Client: The target is a DUF1905 domain-containing protein from Arthrobacter.

Target sequence: MDTTFCAEVFEWRGPAPFYWLLLPEDAADYVRAQAAAATYGWGAIPVCVRIGTTDWETSLLPRSGGYALPLRKDVRLKERIDDGDTVSVGLSVATRGGRAAAAPGNTRPS

Starting binder: RRALERDIGEAFAQNTLNWVNRVTALKKAGRYDEAEQDRRDMKHAFGPEQIKAGFIELGKMLARRAANQ

Predicted starting complex, target first:
């Protein structure tokens, strides 16, 4: 992964419980530097993430002063993560859509 | 704690508003394939419960703006 950091996980009590962590400033700077090329057109930023032994794709939610990373429920349960835990996170900014596409970044033979 | 919860709620609202504005602009320009791709990208970027939360937070933000007028 292009950046690694530790962050505390917290529960957000919106319409339903969601679990998030915030990127520290250095990781947010890395993401911000990559965002112009990688962002979805409305501002969300596709990322590949690793916690423990689990890799998954998700998106960063831009916020005042940085980015928030959502923890997908299956990842949280598999890695046994709960509110107040500190986790080690590996993160890379991905291509838009987070998948192999025929569009930009495609390396198809001509 | 309360600042963090407001921060996440505001970020959800703004993300949803930005998406809606972009999709609307693409449709008005007749760029329907791109608008459909943005719909798929939103579903890929966020699960259905996160998308629902975004619209709820957008509604709260808009209601606050109306009340402050």

Consultant: Nothing here is measured; all structures and effects on binding are computed predictions.

Client: Should the variant with E5Q and N15L bind worse than the starting binder?

Consultant: No, it is predicted to bind better, and becomes the parent sequence. Replacing binder Asn15 with leucine trades a hydrogen bond to target Trp42 for packing against Trp42, Gly43 and Ala44, while keeping Leu61. Binder Gln5 retains its contacts with target Trp12 and adds hydrogen bonds to the backbone of Glu11 and Arg13. Leucine plausibly suits its largely nonpolar patch, but either edit could explain the gain.

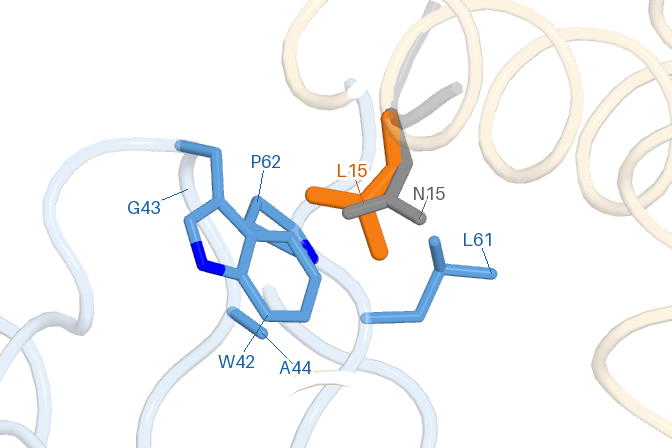
N15L is shown with the old side chain gray, the new one orange, and target Trp42, Gly43, Ala44, Leu61 and Pro62 blue. These views use one predicted model apiece and draw its polar contacts as dashes; the description keeps to bonds found in a majority of the models.

Client: True or false: D7E would cost some binding.

Consultant: False; predicted binding is about the same, and the parent sequence stays. Either acid at binder position 7 forms a salt bridge with target Arg63, so the extra length seems unimportant.

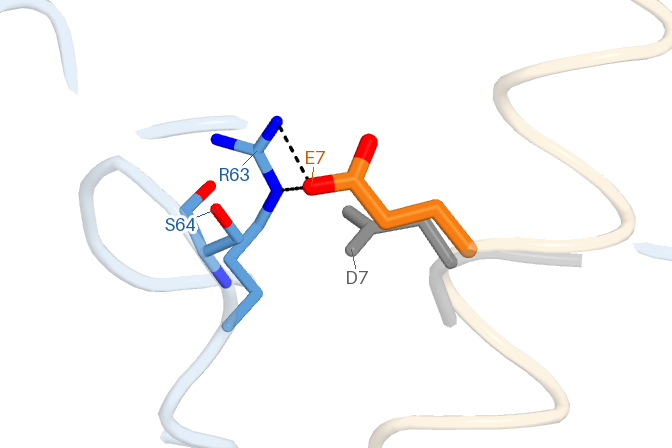
D7E is shown beside target Arg63 and Ser64.

Client: Say we put L15F into the binder. Gain, loss, or no real change?

Consultant: A predicted loss, so Leu15 stays. Phenylalanine reaches the same target patch plus Pro62, but binder Asn18 and Phe46 lose contact with target Trp42. The larger ring may crowd its neighbours.

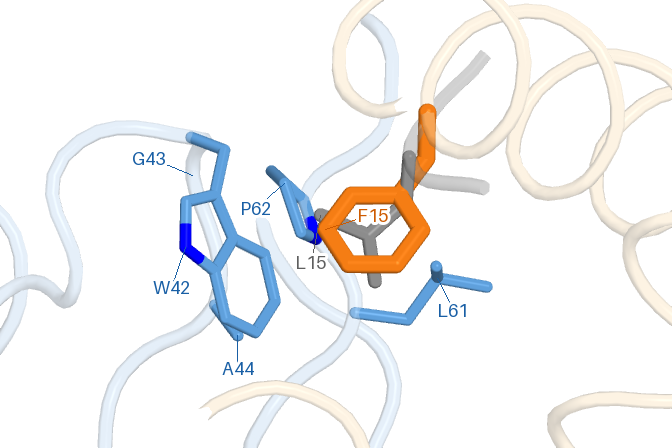
L15F is shown with target Trp42, Leu61 and Pro62.

Client: Should L4R with F12M bind worse than the parent sequence?

Consultant: No, it is expected to bind better, and both edits carry forward. Binder Arg4 gives up leucine's contact with target Leu22, keeps Phe10 and gains a salt bridge to Glu8. Binder Met12 meets target Trp12, Trp20 and Leu61, as phenylalanine does. The charge pair, a more flexible fit among the rings, or both may help.

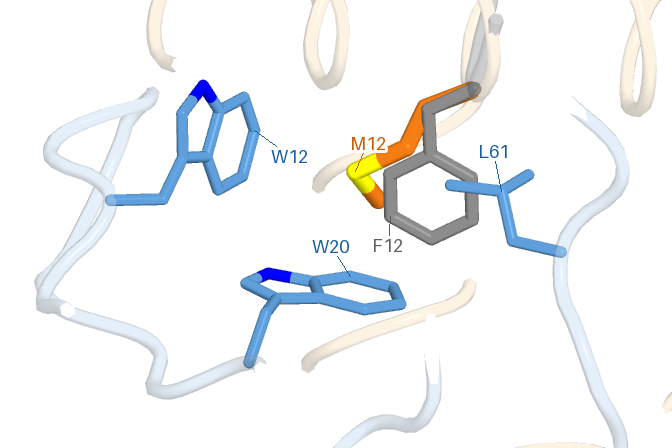
F12M is shown with target Trp12, Trp20 and Leu61.

Client: True or false: D7L with E57I would weaken binding.

Consultant: True, modelled binding drops, and neither is kept. Binder Leu7 touches target Leu22 and Arg63 but cannot form aspartate's salt bridge. In the binder's third helix, Ile57 keeps target Trp12 and adds Pro15. The lost charge pair may outweigh the new packing, though the two effects are not separated.

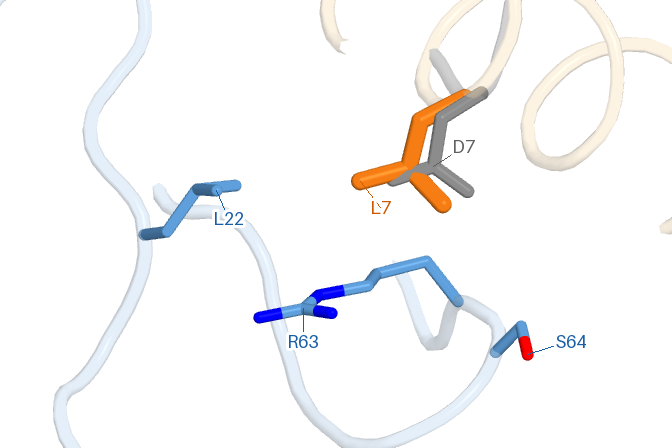
D7L is shown with target Leu22, Arg63 and Ser64.

Client: Suppose we introduce Q5F and D38E. Gain, loss, or neither?

Consultant: No real change is predicted, so the parent sequence stands. Binder Phe5 exchanges glutamine's hydrogen bonds for packing against target Phe10 and Leu22, while binder Arg4 loses its salt bridge and packing. Binder Glu38 hydrogen-bonds to target Trp42, which aspartate only grazes. Gains and losses may cancel.

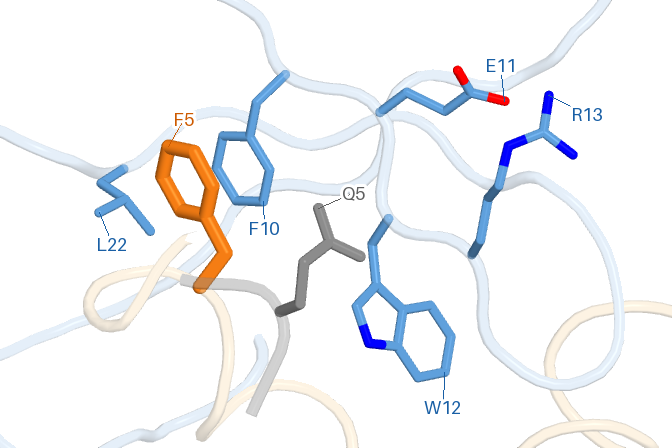
Q5F is shown with target Phe10, Trp12 and Leu22.

Client: Should the G47P variant bind worse?

Consultant: No, the prediction is better binding, and Pro47 joins the parent sequence. Neither residue makes a lasting target contact here, so contacts don't explain it. Proline may stiffen the loop between the binder's second and third helices in a useful shape.

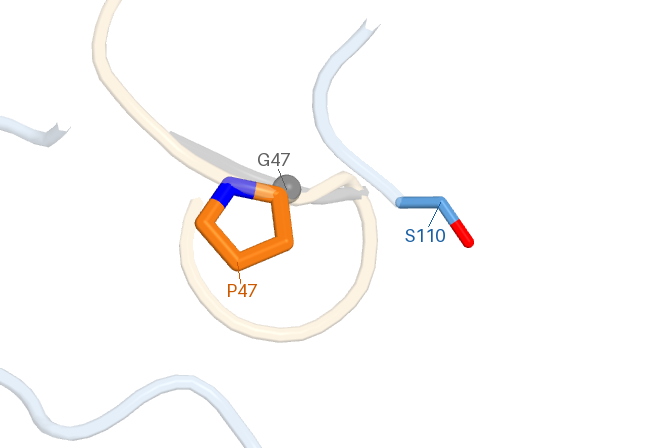
G47P is shown with target Ser110.

Client: True or false: L15E would cost binding.

Consultant: True, and the predicted loss is large, so Leu15 remains. Glutamate adds hydrogen bonds to target Trp42 and the Ala44 backbone, but binder Ala45 and Phe46 lose their packing against that tryptophan. Burying a charge here probably costs more than the bonds repay.

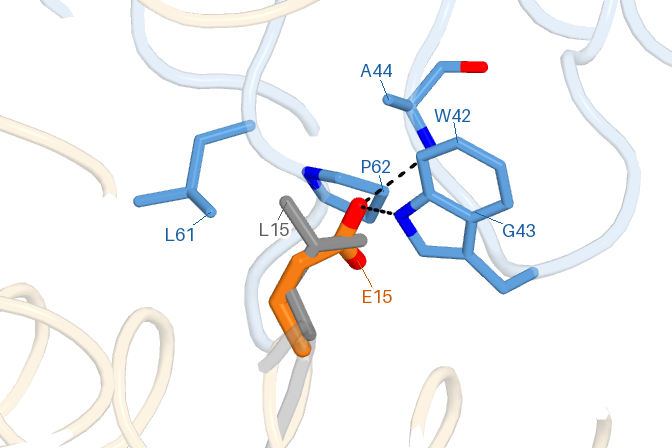
L15E is shown with target Trp42, Ala44 and Leu61.

Client: Say we try L15F in the current parent sequence. Gain, loss, or no real change?

Consultant: A large computed loss, so it is set aside. The ring again adds target Pro62, but binder Ile8 loses target Leu61, and binder Asn18 and Ala45 lose target Trp42. Extra bulk seems to disturb the surrounding fit.

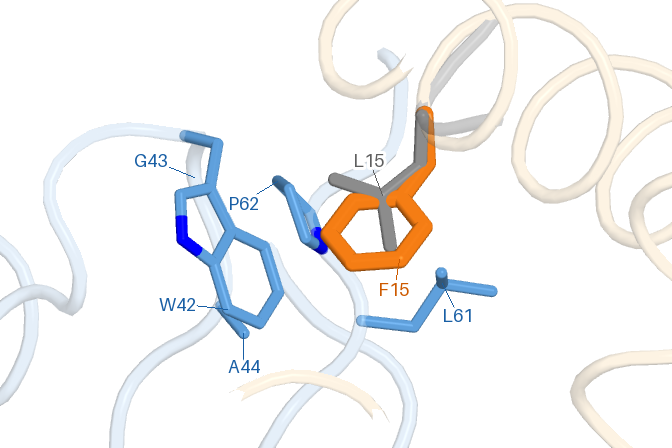
L15F is shown among target Trp42, Gly43, Ala44, Leu61 and Pro62.

Client: Would M12F with D41M bind worse than the parent sequence?

Consultant: Yes, far worse by prediction; neither carries forward. Binder position 12 still meets target Trp12, Trp20 and Leu61, and binder position 41 still meets target Tyr40, though binder Gln50 loses target Trp20. Such similar contacts hardly explain so large a drop. The rigid ring, the lost charge or both could be responsible.

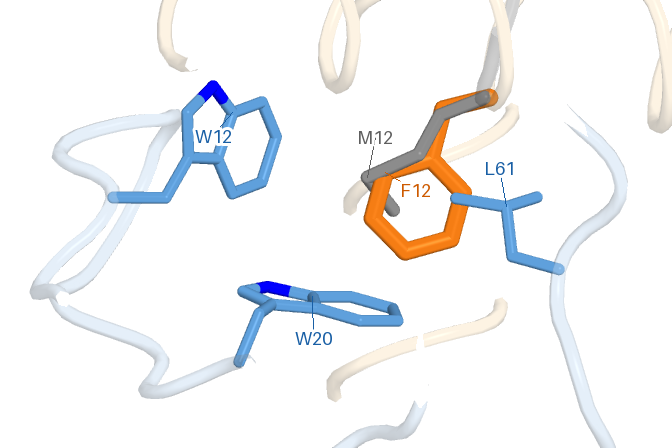
M12F is shown with target Trp12, Trp20 and Leu61.

Client: True or false: H44D with F46M would sacrifice some binding.

Consultant: False; binding is expected to hold about level, and the parent sequence is unchanged. Binder Asp44 loses histidine's contact with target Gly97 and only brushes Tyr40. Binder Met46 keeps target Trp42 but drops Ala44 and Ser59. A nonpolar contact with the tryptophan may be enough there.

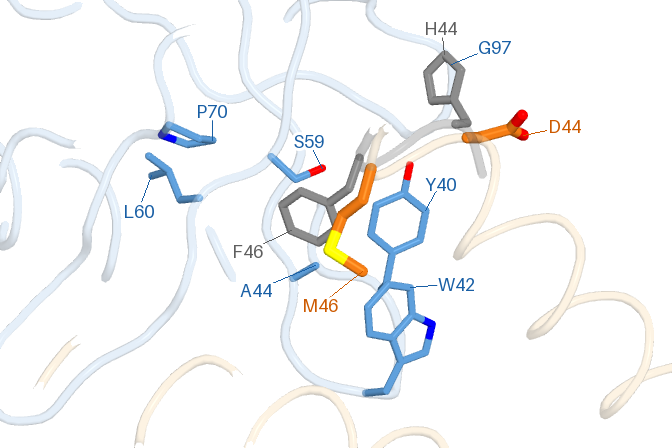
F46M and H44D are shown with target Tyr40, Trp42, Ala44, Ser59 and Gly97.

Client: Say we make Q5E and W19F. Gain, loss, or neither?

Consultant: No real change in modelled binding, so neither is adopted. Binder Glu5 keeps target Trp12 but loses the hydrogen bonds to the Glu11 and Arg13 backbone. Binder Phe19 rests against target Trp42, as the larger ring does. This hints that glutamine's extra bonds matter little, unless W19F compensates.

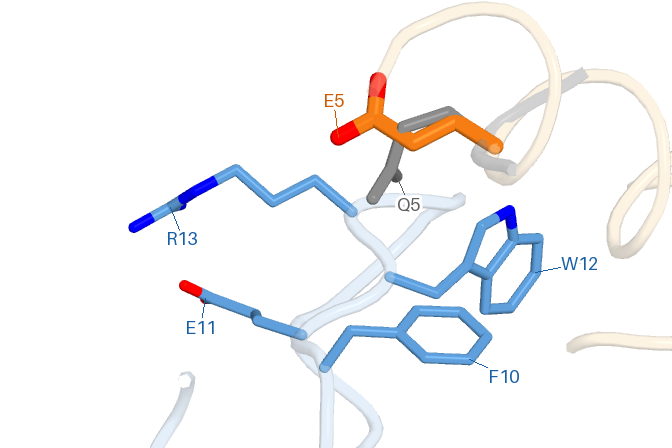
Q5E is shown with target Phe10, Glu11, Trp12 and Arg13.

Client: Should L15V bind worse than the parent sequence?

Consultant: Yes, weaker binding is predicted, and leucine stays. Valine keeps target Trp42, Gly43 and Leu61 and touches Pro62, but loses Ala44. Being shorter and branched near the backbone, it probably fills the space less well and is less comfortable in a helix.

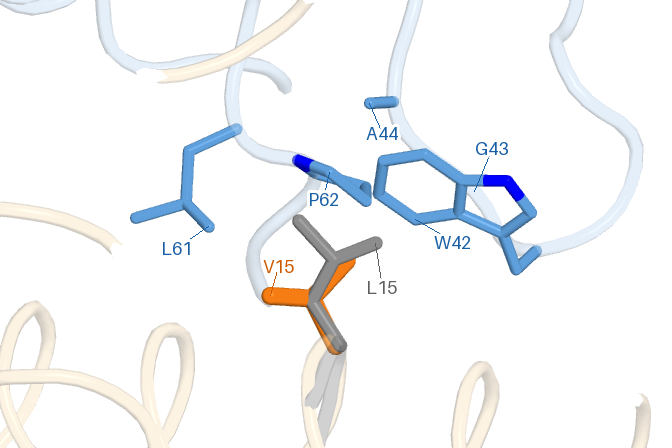
L15V is shown with target Trp42, Ala44, Leu61 and Pro62.

Client: True or false: R22M would reduce binding.

Consultant: True in the prediction, so the binder keeps Arg22. Both side chains lie against target Gly41 and Trp42, and the variant even gains a salt bridge from binder Asp41 to target Arg99. The contacts leave the loss unexplained, though arginine's positive charge may suit the tryptophan ring.

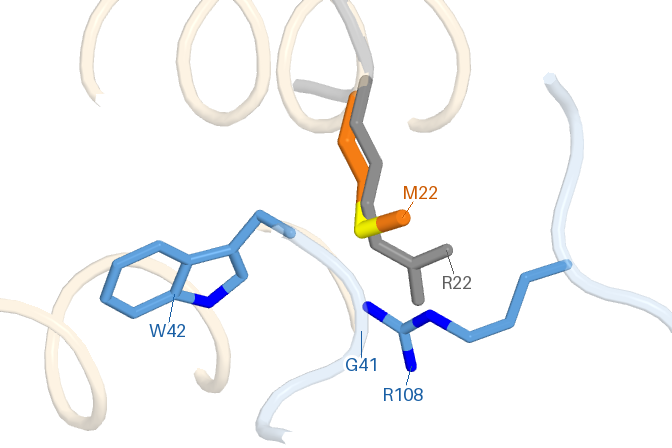
R22M is shown with target Gly41, Trp42 and Arg108.

Client: Suppose we combine I8F and N18M. Gain, loss, or no real change?

Consultant: A large predicted loss, and both are dropped. Binder Phe8 keeps target Phe10, Trp12 and Trp20, but swaps Leu61 for Arg63 and Ala68. Binder position 18 touches target Trp42 either way. A ring may fit the aromatic cluster less well than isoleucine, but N18M could also contribute.

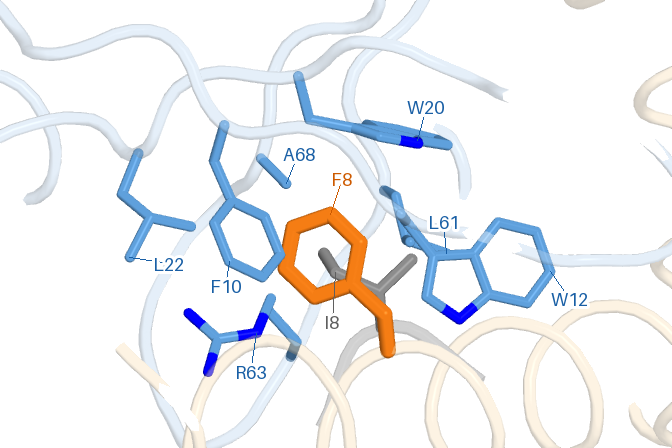
I8F is shown with target Phe10, Trp12, Trp20, Leu61, Arg63 and Ala68.

Client: Would the Q50V variant bind worse?

Consultant: No, computed binding improves, and Val50 enters the parent sequence. It keeps target Phe18 and Trp20 while releasing Pro70. Binder Phe46 now reaches target Leu60 and Pro70, and binder Ala45 gains a backbone-to-backbone hydrogen bond with target Ser59. A compact nonpolar side chain may suit the rings and let the adjoining loop settle closer.

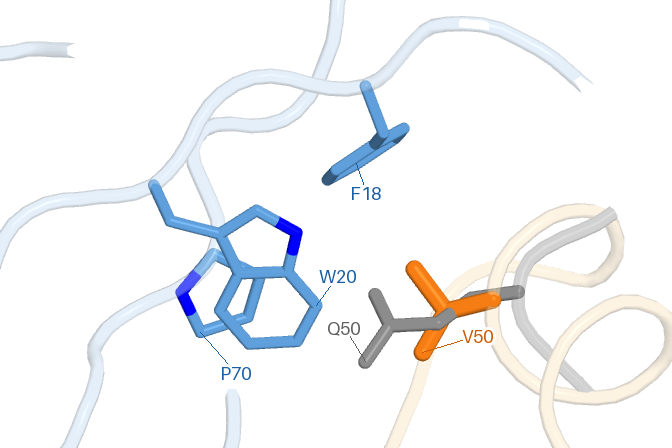
Q50V is shown with target Phe18, Trp20 and Pro70.

Client: True or false: D41L would cost some binding.

Consultant: True, predicted binding falls, so binder Asp41 stays. Both residues touch target Tyr40, and the contacts offer no clear cause. The acid may be useful near target Arg99, with which it pairs in some variants.

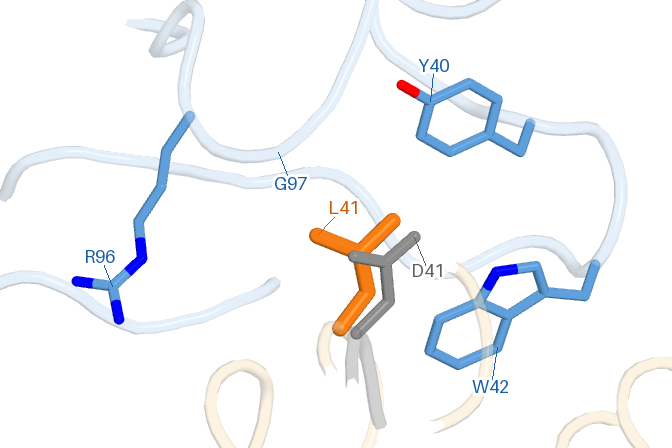
D41L is shown with target Tyr40, Trp42, Arg96 and Gly97.

Client: Say we introduce I8A and M12Q. Gain, loss, or neither?

Consultant: A large loss is expected, and neither is kept. Binder Ala8 retains only target Trp12, losing Phe10, Trp20 and Leu61. Binder Gln12 leaves target Trp12, Trp20 and Leu61 for Phe18, and binder Arg4 loses its salt bridge. Together, the smaller and the more polar side chain probably leave this hydrophobic surface poorly covered.

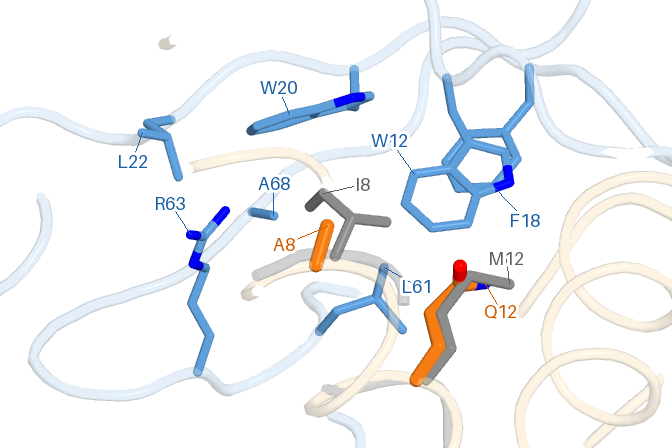
I8A and M12Q are shown with target Trp12, Phe18, Trp20 and Leu61.

Client: Should A11R bind worse than the parent sequence?

Consultant: Yes, it is modelled as weaker, so binder Ala11 stays. Arginine meets the same target residues, Leu61 and Arg63, but brings bulk and a positive charge beside another arginine. Crowding or repulsion could explain it.

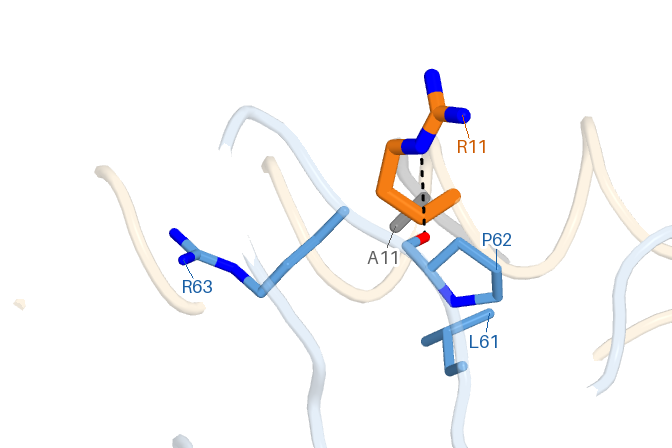
A11R is shown with target Leu61, Pro62 and Arg63.

Client: Which design comes out best overall?

Consultant: The one carrying L4R, E5Q, F12M, N15L, G47P and Q50V. It is predicted to bind far better than the start, with a confidently modelled interface.

Final sequence: RRARQRDIGEAMAQLTLNWVNRVTALKKAGRYDEAEQDRRDMKHAFPPEVIKAGFIELGKMLARRAANQ

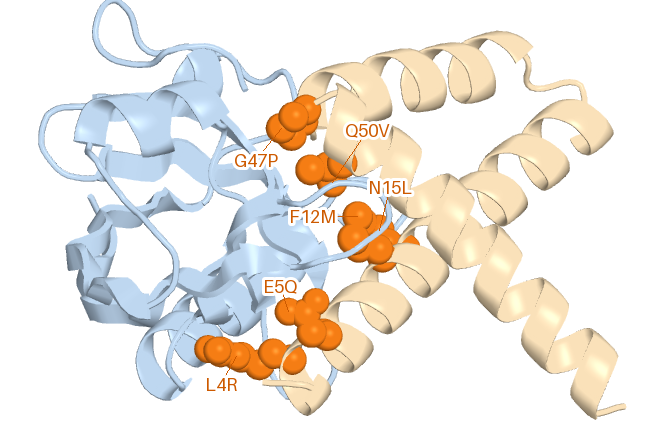
The whole final complex is shown with the target pale blue, the binder pale orange, and side chains that differ from the start as orange spheres.

Client: What does this target want from a binder?

Consultant: The predictions favor closely fitted nonpolar side chains along the binder's first helix. Ile8 and Met12 cover target Trp12, Trp20 and Leu61, with a small Ala11 alongside. Binder position 15, against target Trp42 and Leu61, favors leucine over valine, phenylalanine or glutamate. Further along, the binder does better with proline at loop position 47 and with Val50 against target Phe18 and Trp20.

Around that core, the predictions favor keeping binder Arg22 by target Trp42 and binder Asp41 by target Tyr40. Salt bridges from binder Arg4 to target Glu8, and from an acid at binder position 7 to target Arg63, also look useful, though that evidence comes from paired edits. Binder positions 5, 19, 38, 44 and 46 appear more tolerant in the combinations tried.

The predictions argue against a charge or a ring at 15, arginine at 11, nonpolar replacements at 22 and 41, and, less certainly, enlarging or shrinking position 8. Added contacts alone do not ensure better predicted binding; the side chain's size and polarity have to suit the site.